# A minibinder against a Burkholderiales lysozyme

The binder covers a mostly helical surface of a lysozyme from Burkholderiales. This surface runs from the enzyme's N-terminus across a stretch where hydrophobic side chains lie among polar and positively charged ones. The binder is a 72-residue miniprotein.

Target sequence: MKAALELLVSLIMRFEGCRLKAYRDVRGIWTIGWGETAGVKEGMVWTQAQADAVLRMRVSQFLLGVYKRAPMLWLEPPERAAACGSLAYNIGLGAFNASTVKRKTNSGEWELAANAFLLWNKSGGRVVNGLTLRRRRERGFYLSAGG

Starting binder sequence: MKKKQLKLLTKEEKKIVKDFSPKQKKILSKAITAVVNNKFLLGDFPDLEDFSEKARDKFMNIVERIFDKYLK

The predicted pose of the binder on its target:
Amino acid sequence: MKAALELLVSLIMRFEGCRLKAYRDVRGIWTIGWGETAGVKEGMVWTQAQADAVLRMRVSQFLLGVYKRAPMLWLEPPERAAACGSLAYNIGLGAFNASTVKRKTNSGEWELAANAFLLWNKSGGRVVNGLTLRRRRERGFYLSAGG
Amino acid sequence: MKKKQLKLLTKEEKKIVKDFSPKQKKILSKAITAVVNNKFLLGDFPDLEDFSEKARDKFMNIVERIFDKYLK
């Protein structure tokens, strides 16, 4: 679990970028830090320490939710859990729970689960190149399990 | 577990917690404290790997529900 936490923190830091002043993302949602949106308003400013602490708490929340929904991951290398956590962080735990990624992970069909990441590349009904690239990197991480 | 923490549990969850070992109750109490103080870090609970699958699932269901109530 600690290894999955640290891997997921590093994945989010790679994908989200860190901004200490609130900004609007591509969907128009107020965002700050490493991608946090809860309670974020125009004019909000964080320190780097605040951004990092919130990320670690959010990563822990999402990993808890991922392990609950995909208990097969307890038996797997931390890279699989971290990849699923990165997906869930981006699409939400509800969408993850409904996903083929979750179902195929729980049936041990790792390659099918990994390919199903690629389905999650749309915003507003249109494919977004940045999401496609992120999904491909998450898929690679999911399959990179050294175990 | 403290009386204040028991108030955070549903009636069904209180029944589940009665079946936890003293160690499991202590770990759950620590987790609940961390959630309500906005400081929960999953890496701080390595003992979850020692739970049975059933006990771990019940623990995680309780913690996630408290998350949903307190942190949205």
């Amino acid at each position: 679990m600690k290894a999955a936490l640290e891997l997921l923190v590093s994945l989010i830091m790679r994908f989200e970028g860190c901004r200490l002043k609130a900004y609007r993302d591509v969907r128009g949602i107020w965002t700050i830090g490493w991608g946090e949106t809860a309670g974020v308003k125009e004019g909000m400013v964080w320190t780097q320490a605040q951004a990092d602490a919130v990320l670690r708490m959010r990563v822990s929340q999402f990993l808890l939710g991922v392990y609950k929904r995909a208990p097969m991951l307890w038996l797997e290398p931390p890279e699989r859990a971290a990849a699923c956590g990165s997906l869930a962080y981006n699409i939400g735990l509800g969408a993850f729970n409904a996903s083929t990624v979750k179902r195929k992970t729980n049936s041990g069909e790792w390659e099918l689960a990994a390919n199903a990441f690629l389905l999650w590349n749309k915003s507003g009904g249109r494919v977004v190149n940045g999401l496609t690239l992120r999904r491909r990197r998450e898929r690679g991480f999911y399959l990179s399990a050294g175990g | 577990m403290k009386k204040k923490q028991l108030k955070l549990l549903t009636k069904e969850e209180k029944k589940i917690v009665k079946d936890f070992s003293p160690k499991q109750k202590k770990i759950l109490s620590k987790a609940i404290t961390a959630v309500v103080n906005n400081k929960f870090l999953l890496g701080d609970f390595p003992d979850l790997e020692d739970f049975s699958e059933k006990a771990r699932d019940k623990f995680m269901n309780i913690v996630e529900r408290i998350f949903d109530k307190y942190l949205k």

All structures and outcomes here come from computed predictions of the interface, and none is measured.

At the start, the binder's loop residues Phe40, Leu41 and Leu42 lie around the target's Arg56 and Ser60, with Leu42 also reaching Met1, Leu63, Leu64 and Tyr67. Leu48, in the binder's fourth helix, meets the target's Met1 and Trp74. The fifth helix runs along the target's Gln61, Leu64, Lys68 and Arg69. Each variant carries mutations in the binder and is compared with the template, the best design up to that point.

## The fifth helix and the target's Lys68

The variant with N61K and L71K is a poorer predicted binder than the starting design. In the template, helical Asn61 rests against the target's Lys68, while Leu71, in the C-terminal loop, grazes the target's Met57 and Arg58. The variant has no reliable placement. Both new lysines would approach positive target residues, so repulsion is plausible, though their effects cannot be separated.

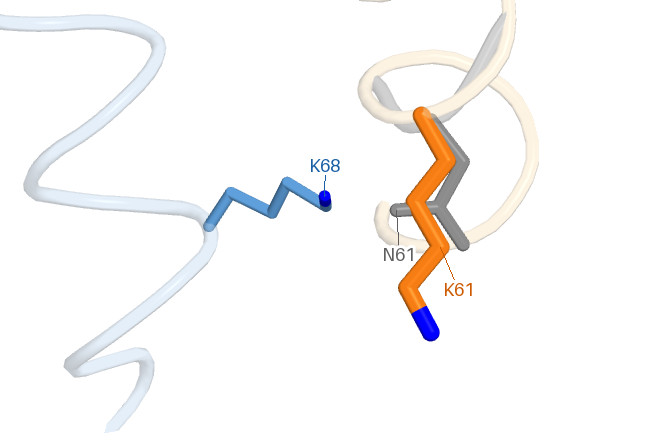
N61K near the target's Lys68, overlaid on the template's pose, with the old side chain gray, the new one orange and target residues blue. Each close-up shows one of several predicted models, with close polar atoms joined by dashes; the discussion ignores those that don't recur across predictions.

With E64A alone, the modelled interface deteriorates. The binder's Glu64 forms salt bridges with the target's Lys68 and Arg69, which alanine cannot do, and the binding pose becomes uncertain. This suggests that negative charge here helps hold the helix against the target.

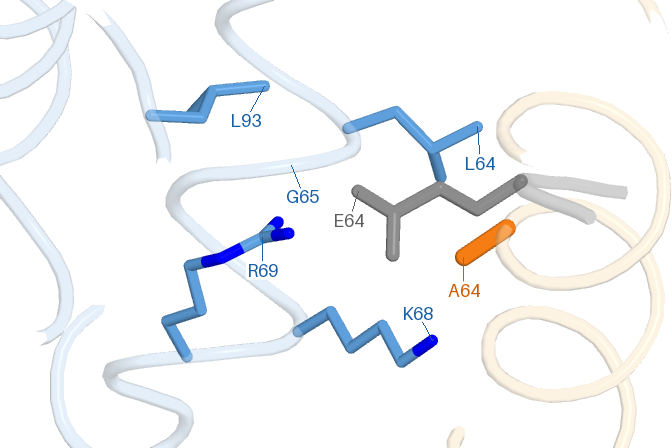
E64A with the target's Leu64, Gly65, Lys68, Arg69 and Leu93.

M60A is predicted to be beneficial. The binder's Met60 reaches from the fifth helix to the target's Leu64, Tyr67, Lys68 and Trp74, whereas alanine touches only Leu64 and Lys68. The lost contacts do not account for a gain, but a small, helix-favoring residue may let the two surfaces settle together more easily. This variant becomes the template.

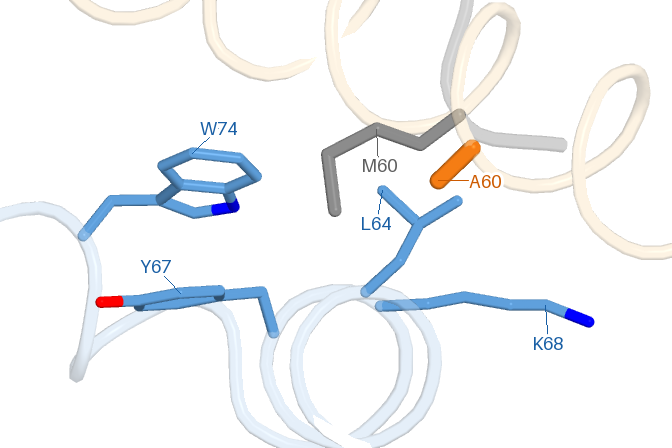
M60A with the target's Leu64, Tyr67, Lys68 and Trp74.

## The loop and its neighboring helices

F45V together with D68M gives a much poorer predicted binder, and no dependable pose. The original residues are peripheral: the binder's loop residue Phe45 brushes the target's Met1, and its helical Asp68 brushes the target's Gln61. Such light contacts leave the size of the loss unexplained. Removing an aromatic ring or a charge may disturb the binder's own structure.

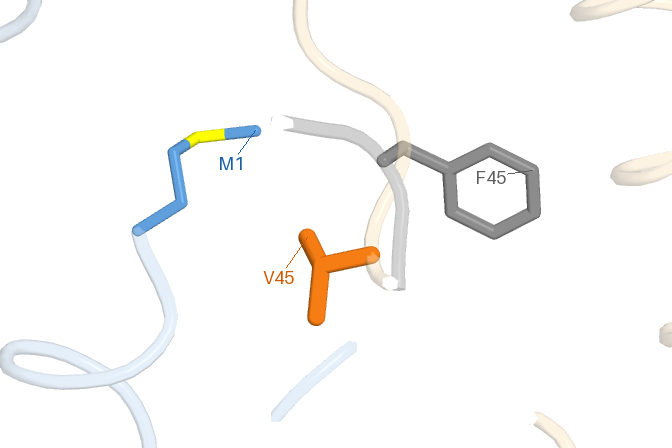
F45V near the target's Met1, overlaid on the template's pose.

The pair F40Y and E49I is predicted to be strongly deleterious. In the template, the binder's Phe40 lies against the target's Ser60, and Glu49, in the fourth helix, only skims the target's Met1. Tyrosine adds a hydroxyl that may lack a partner, while isoleucine removes a charge. With the variant's position unresolved, either could be responsible.

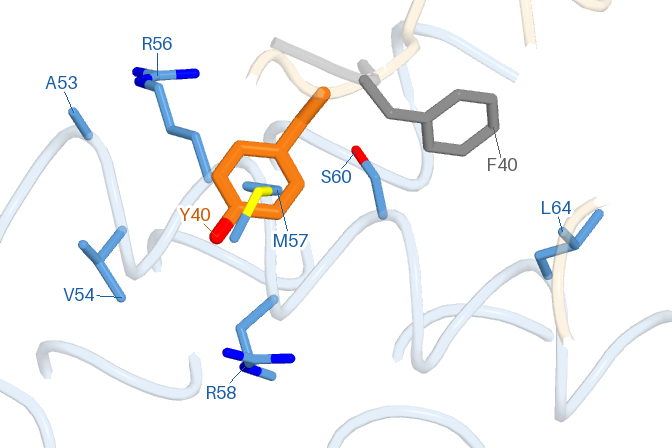
F40Y overlaid on the template's pose, near target residues including Arg56, Met57, Ser60 and Leu64.

When F40Y is combined with F67Y, the modelled interface deteriorates sharply. The binder's Phe67 sits in the fifth helix against the target's Met57 and Gln61. Both mutations put a polar group on a contacting ring, which can be costly if the group is shielded from water, and no convincing complex emerges. Both variants containing Tyr40 fare badly, but neither tests it alone.

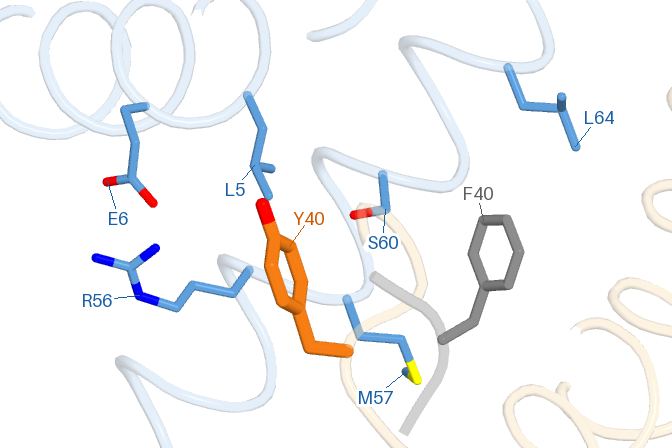
F40Y overlaid on the template's pose, with the target's Leu5, Glu6, Arg56, Met57, Ser60 and Leu64.

The variant carrying N61F and V63I is a far poorer predicted binder. In this template, the binder's Asn61 hydrogen-bonds to the target's Lys68, and Val63 leans on the target's Leu64. Phenylalanine cannot keep that hydrogen bond, and isoleucine adds bulk that may crowd the helix. Both explanations are inferences, since the variant cannot be placed with confidence.

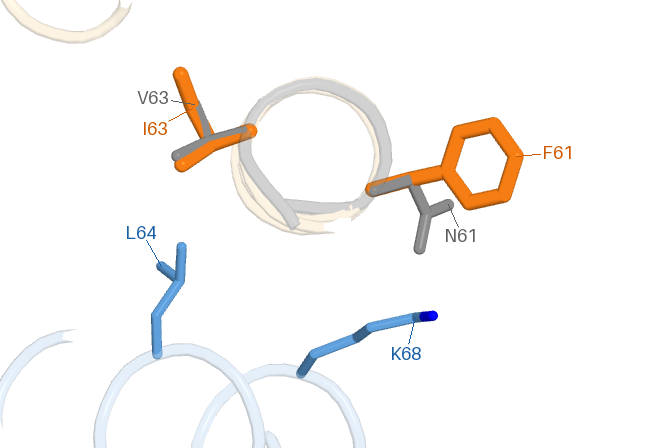
N61F and V63I overlaid on the template's pose, with the target's Leu64 and Lys68.

Introducing L48W and R56A is predicted to be highly deleterious. The binder's Leu48 and Arg56 approach the target's Trp74 from the fourth and fifth helices, and Leu48 also meets the target's Met1. One side chain grows considerably while the other shrinks, and no clear binding mode remains. Crowding at position 48, lost contact at 56, or both could explain this.

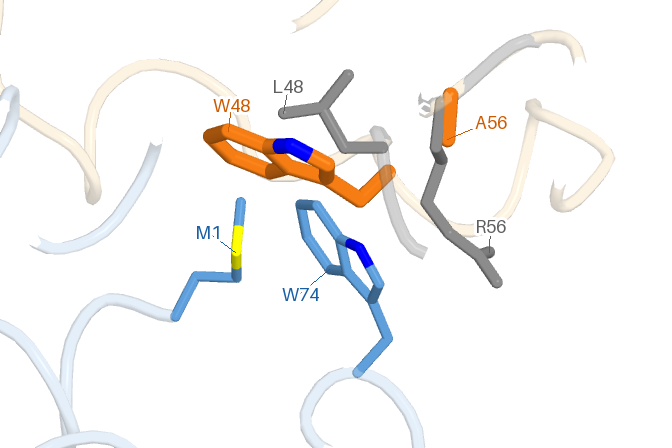
L48W and R56A overlaid on the template's pose, with the target's Met1 and Trp74.

E49S on its own yields a poorer predicted binder with an uncertain pose. The binder's Glu49 has only marginal contact with the target's Met1, so direct packing explains little. Its charge may complement the target's nearby N-terminus, or glutamate may simply support the fourth helix better than serine does.

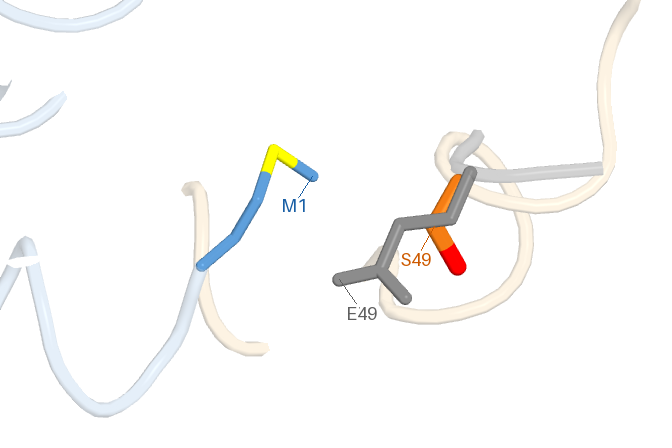
E49S beside the target's Met1.

## Around the target's Met57 and Ser60

With N38K and L41I, both in the binder's loop, the modelled interface improves greatly. Asn38 lies against the target's Met57, which Lys38 only grazes, and Ile41 keeps the contact that Leu41 makes with the target's Arg56. Elsewhere, the binder's Leu71 gains a backbone hydrogen bond to the target's Arg58, while Asn61 loses its packing against the target's Lys68. The local contacts hardly explain so large a gain, which may reflect a small shift in how the binder sits. Neither mutation can be credited alone, and both enter the template.

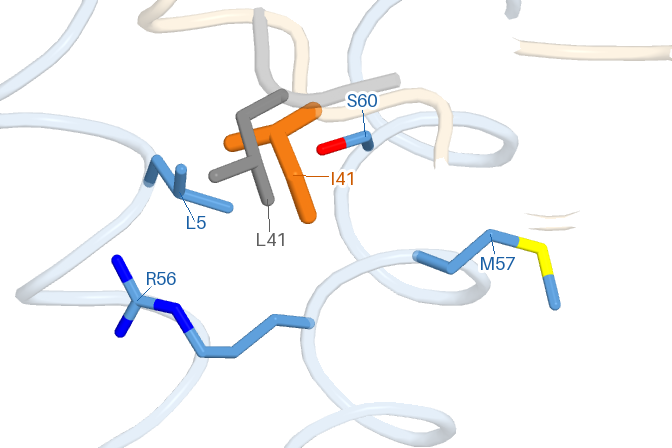
L41I with the target's Leu5, Arg56, Met57 and Ser60.

R56Y with F67Y makes a much poorer predicted binder. The binder's Arg56 still contacts the target's Trp74, and Phe67 still covers the target's Met57 and Gln61. The variant replaces a flexible, charged side chain with a rigid ring and again adds a hydroxyl at position 67, leaving no trustworthy pose. Each position has now been changed in two unfavorable pairs, without being isolated.

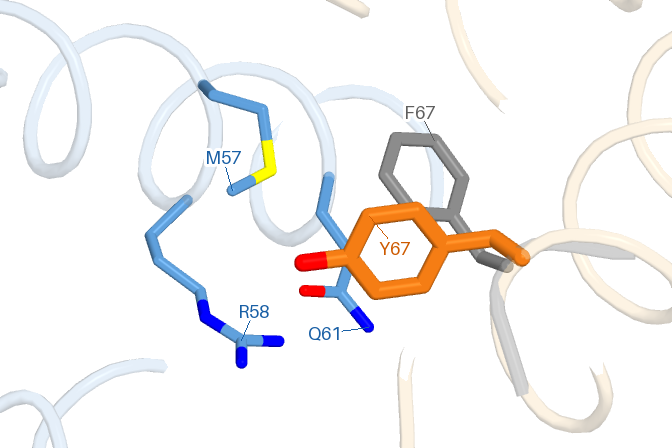
F67Y overlaid on the template's pose, with the target's Met57, Arg58 and Gln61.

The combination of L42I and N61D is predicted to be beneficial. The binder's Ile42 retains the leucine's contacts with the target's Met1, Ser60, Leu63, Leu64 and Tyr67, along with the backbone hydrogen bond to Ser60, and it also reaches the target's Leu5. Where the binder's Asn61 offers a hydrogen bond to the target's Lys68, Asp61 lies against that lysine and forms a salt bridge.

Neighboring contacts rearrange too. The binder's Asp57 now pairs with the target's Lys68, Glu64 gives up that partner but keeps Arg69, and the binder's Glu49 meets the target's Trp74. Fuller hydrophobic contact and better charge pairing may both contribute. The two mutations are carried forward together.

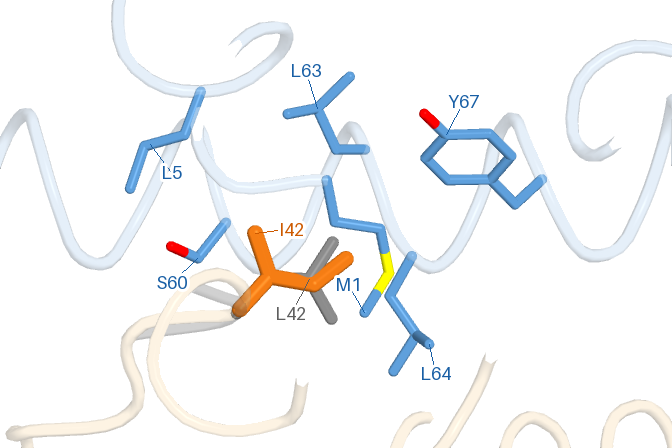
L42I with the target's Met1, Leu5, Ser60, Leu63, Leu64 and Tyr67.

## The helix face and the ends of the loop

A60E plus E64I makes the modelled interface deteriorate severely. The binder's Ala60 fits against the target's Leu64 and Lys68, and Glu64 forms a salt bridge with the target's Arg69. The variant puts a larger, charged side chain beside a target leucine and removes Arg69's partner. Its placement is unreliable, but the loss is consistent with the earlier result for E64A.

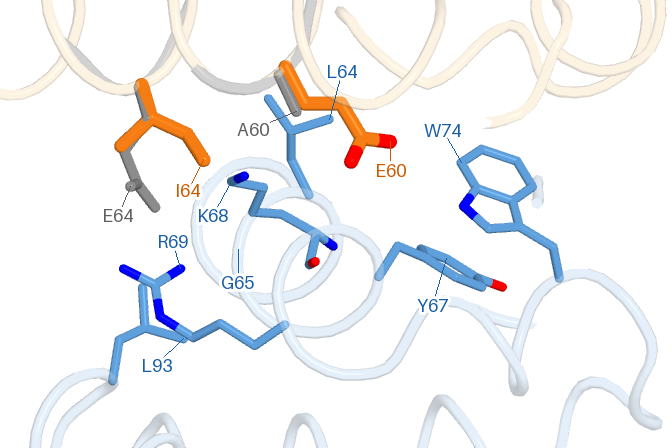
A60E and E64I overlaid on the template's pose, near target residues including Leu64, Lys68, Arg69 and Trp74.

The single mutation K38A is predicted to be strongly deleterious. The binder's Lys38 makes only glancing contact with the target's Met57, yet the alanine variant has no well-defined pose. The contacts do not explain this. Lysine's length or charge may help maintain the shape of the loop.

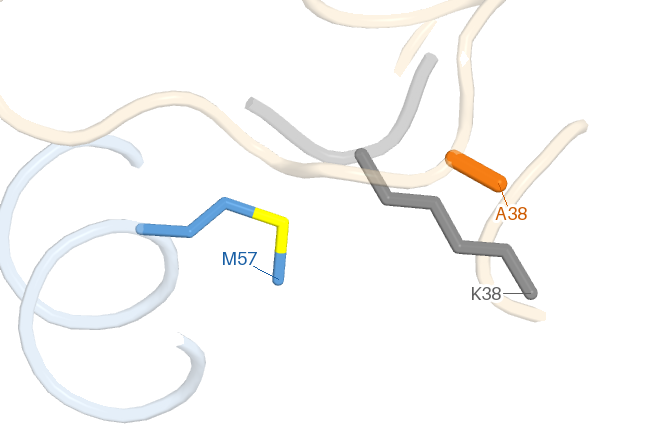
K38A beside the target's Met57.

F59E and A60L together produce a far poorer predicted binder that cannot be reliably positioned. The binder's Phe59 scarcely reaches the target's Leu64, so it may serve mainly in the binder's own hydrophobic core, where glutamate would fit badly. Leucine at 60 restores bulk facing the target's Leu64 and Lys68. A preference for a small residue there fits the methionine, glutamate and leucine results, although only M60A isolates the position.

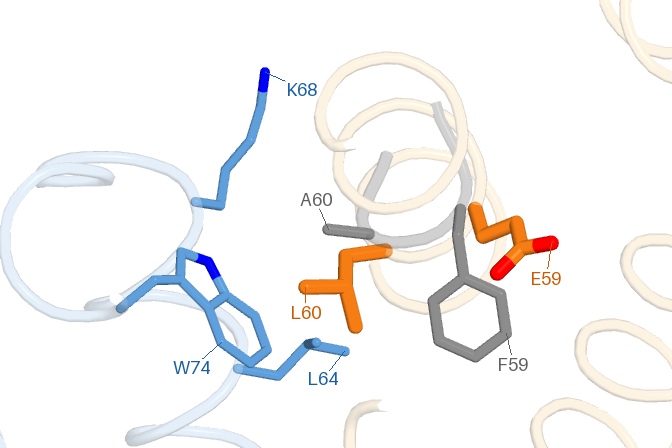
F59E and A60L overlaid on the template's pose, with the target's Leu64, Lys68 and Trp74.

With G43Y and E49I, the modelled interface deteriorates markedly. The binder's Gly43 passes lightly by the target's Lys2 and Leu5, and tyrosine could crowd them or restrict the loop's backbone. In this template, the binder's Glu49 touches the target's Trp74 and hydrogen-bonds to the backbone of Met1, a bond that an isoleucine side chain cannot make. The variant's pose is too uncertain to distinguish these effects.

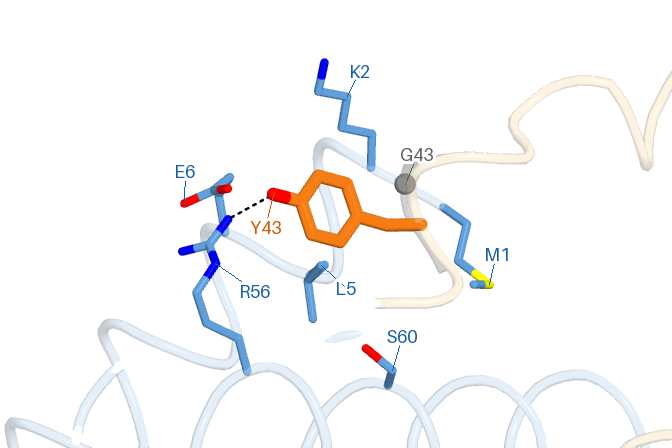
G43Y with the target's Met1, Lys2, Leu5, Glu6, Arg56 and Ser60.

## What this surface favors

The best design is the L42I and N61D variant, which also carries M60A, N38K and L41I. It is a far better predicted binder than the starting design, and its interface is modelled with confidence.

Final binder sequence: MKKKQLKLLTKEEKKIVKDFSPKQKKILSKAITAVVNKKFIIGDFPDLEDFSEKARDKFADIVERIFDKYLK

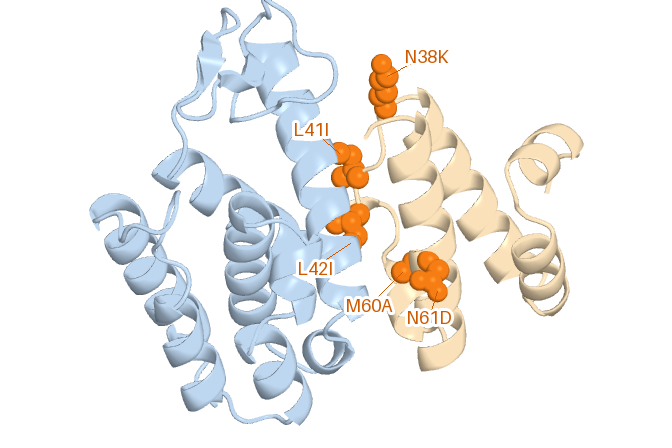
The final complex, with the target pale blue, the binder pale orange and the side chains that differ from the start as orange spheres.

The predictions favor a hydrophobic binder loop, with Phe40 against the target's Ser60 and Leu64, Ile41 against Arg56, and Ile42 in the patch formed by Met1, Leu5, Leu63, Leu64 and Tyr67. Nearby, the binder's Leu48, Glu49 and Arg56 gather around the target's Trp74, with Glu49 also bonding to the backbone of Met1.

Along the fifth helix, the predictions favor compact side chains facing the target's Leu64, namely Ala60 and Val63, and acidic ones facing its positive charges: Asp57 and Asp61 for Lys68, and Glu64 for Arg69. The binder's Phe67 and Leu71 complete the interface over the target's Met57.

Single mutations argue against shortening the binder's Lys38, removing the acid at 49 or 64, or placing methionine at 60. Paired mutations give less certain warnings against tyrosine at 40, 43 or 67, tryptophan at 48, lysine or phenylalanine at 61, and replacing Phe45, Arg56 or Phe59.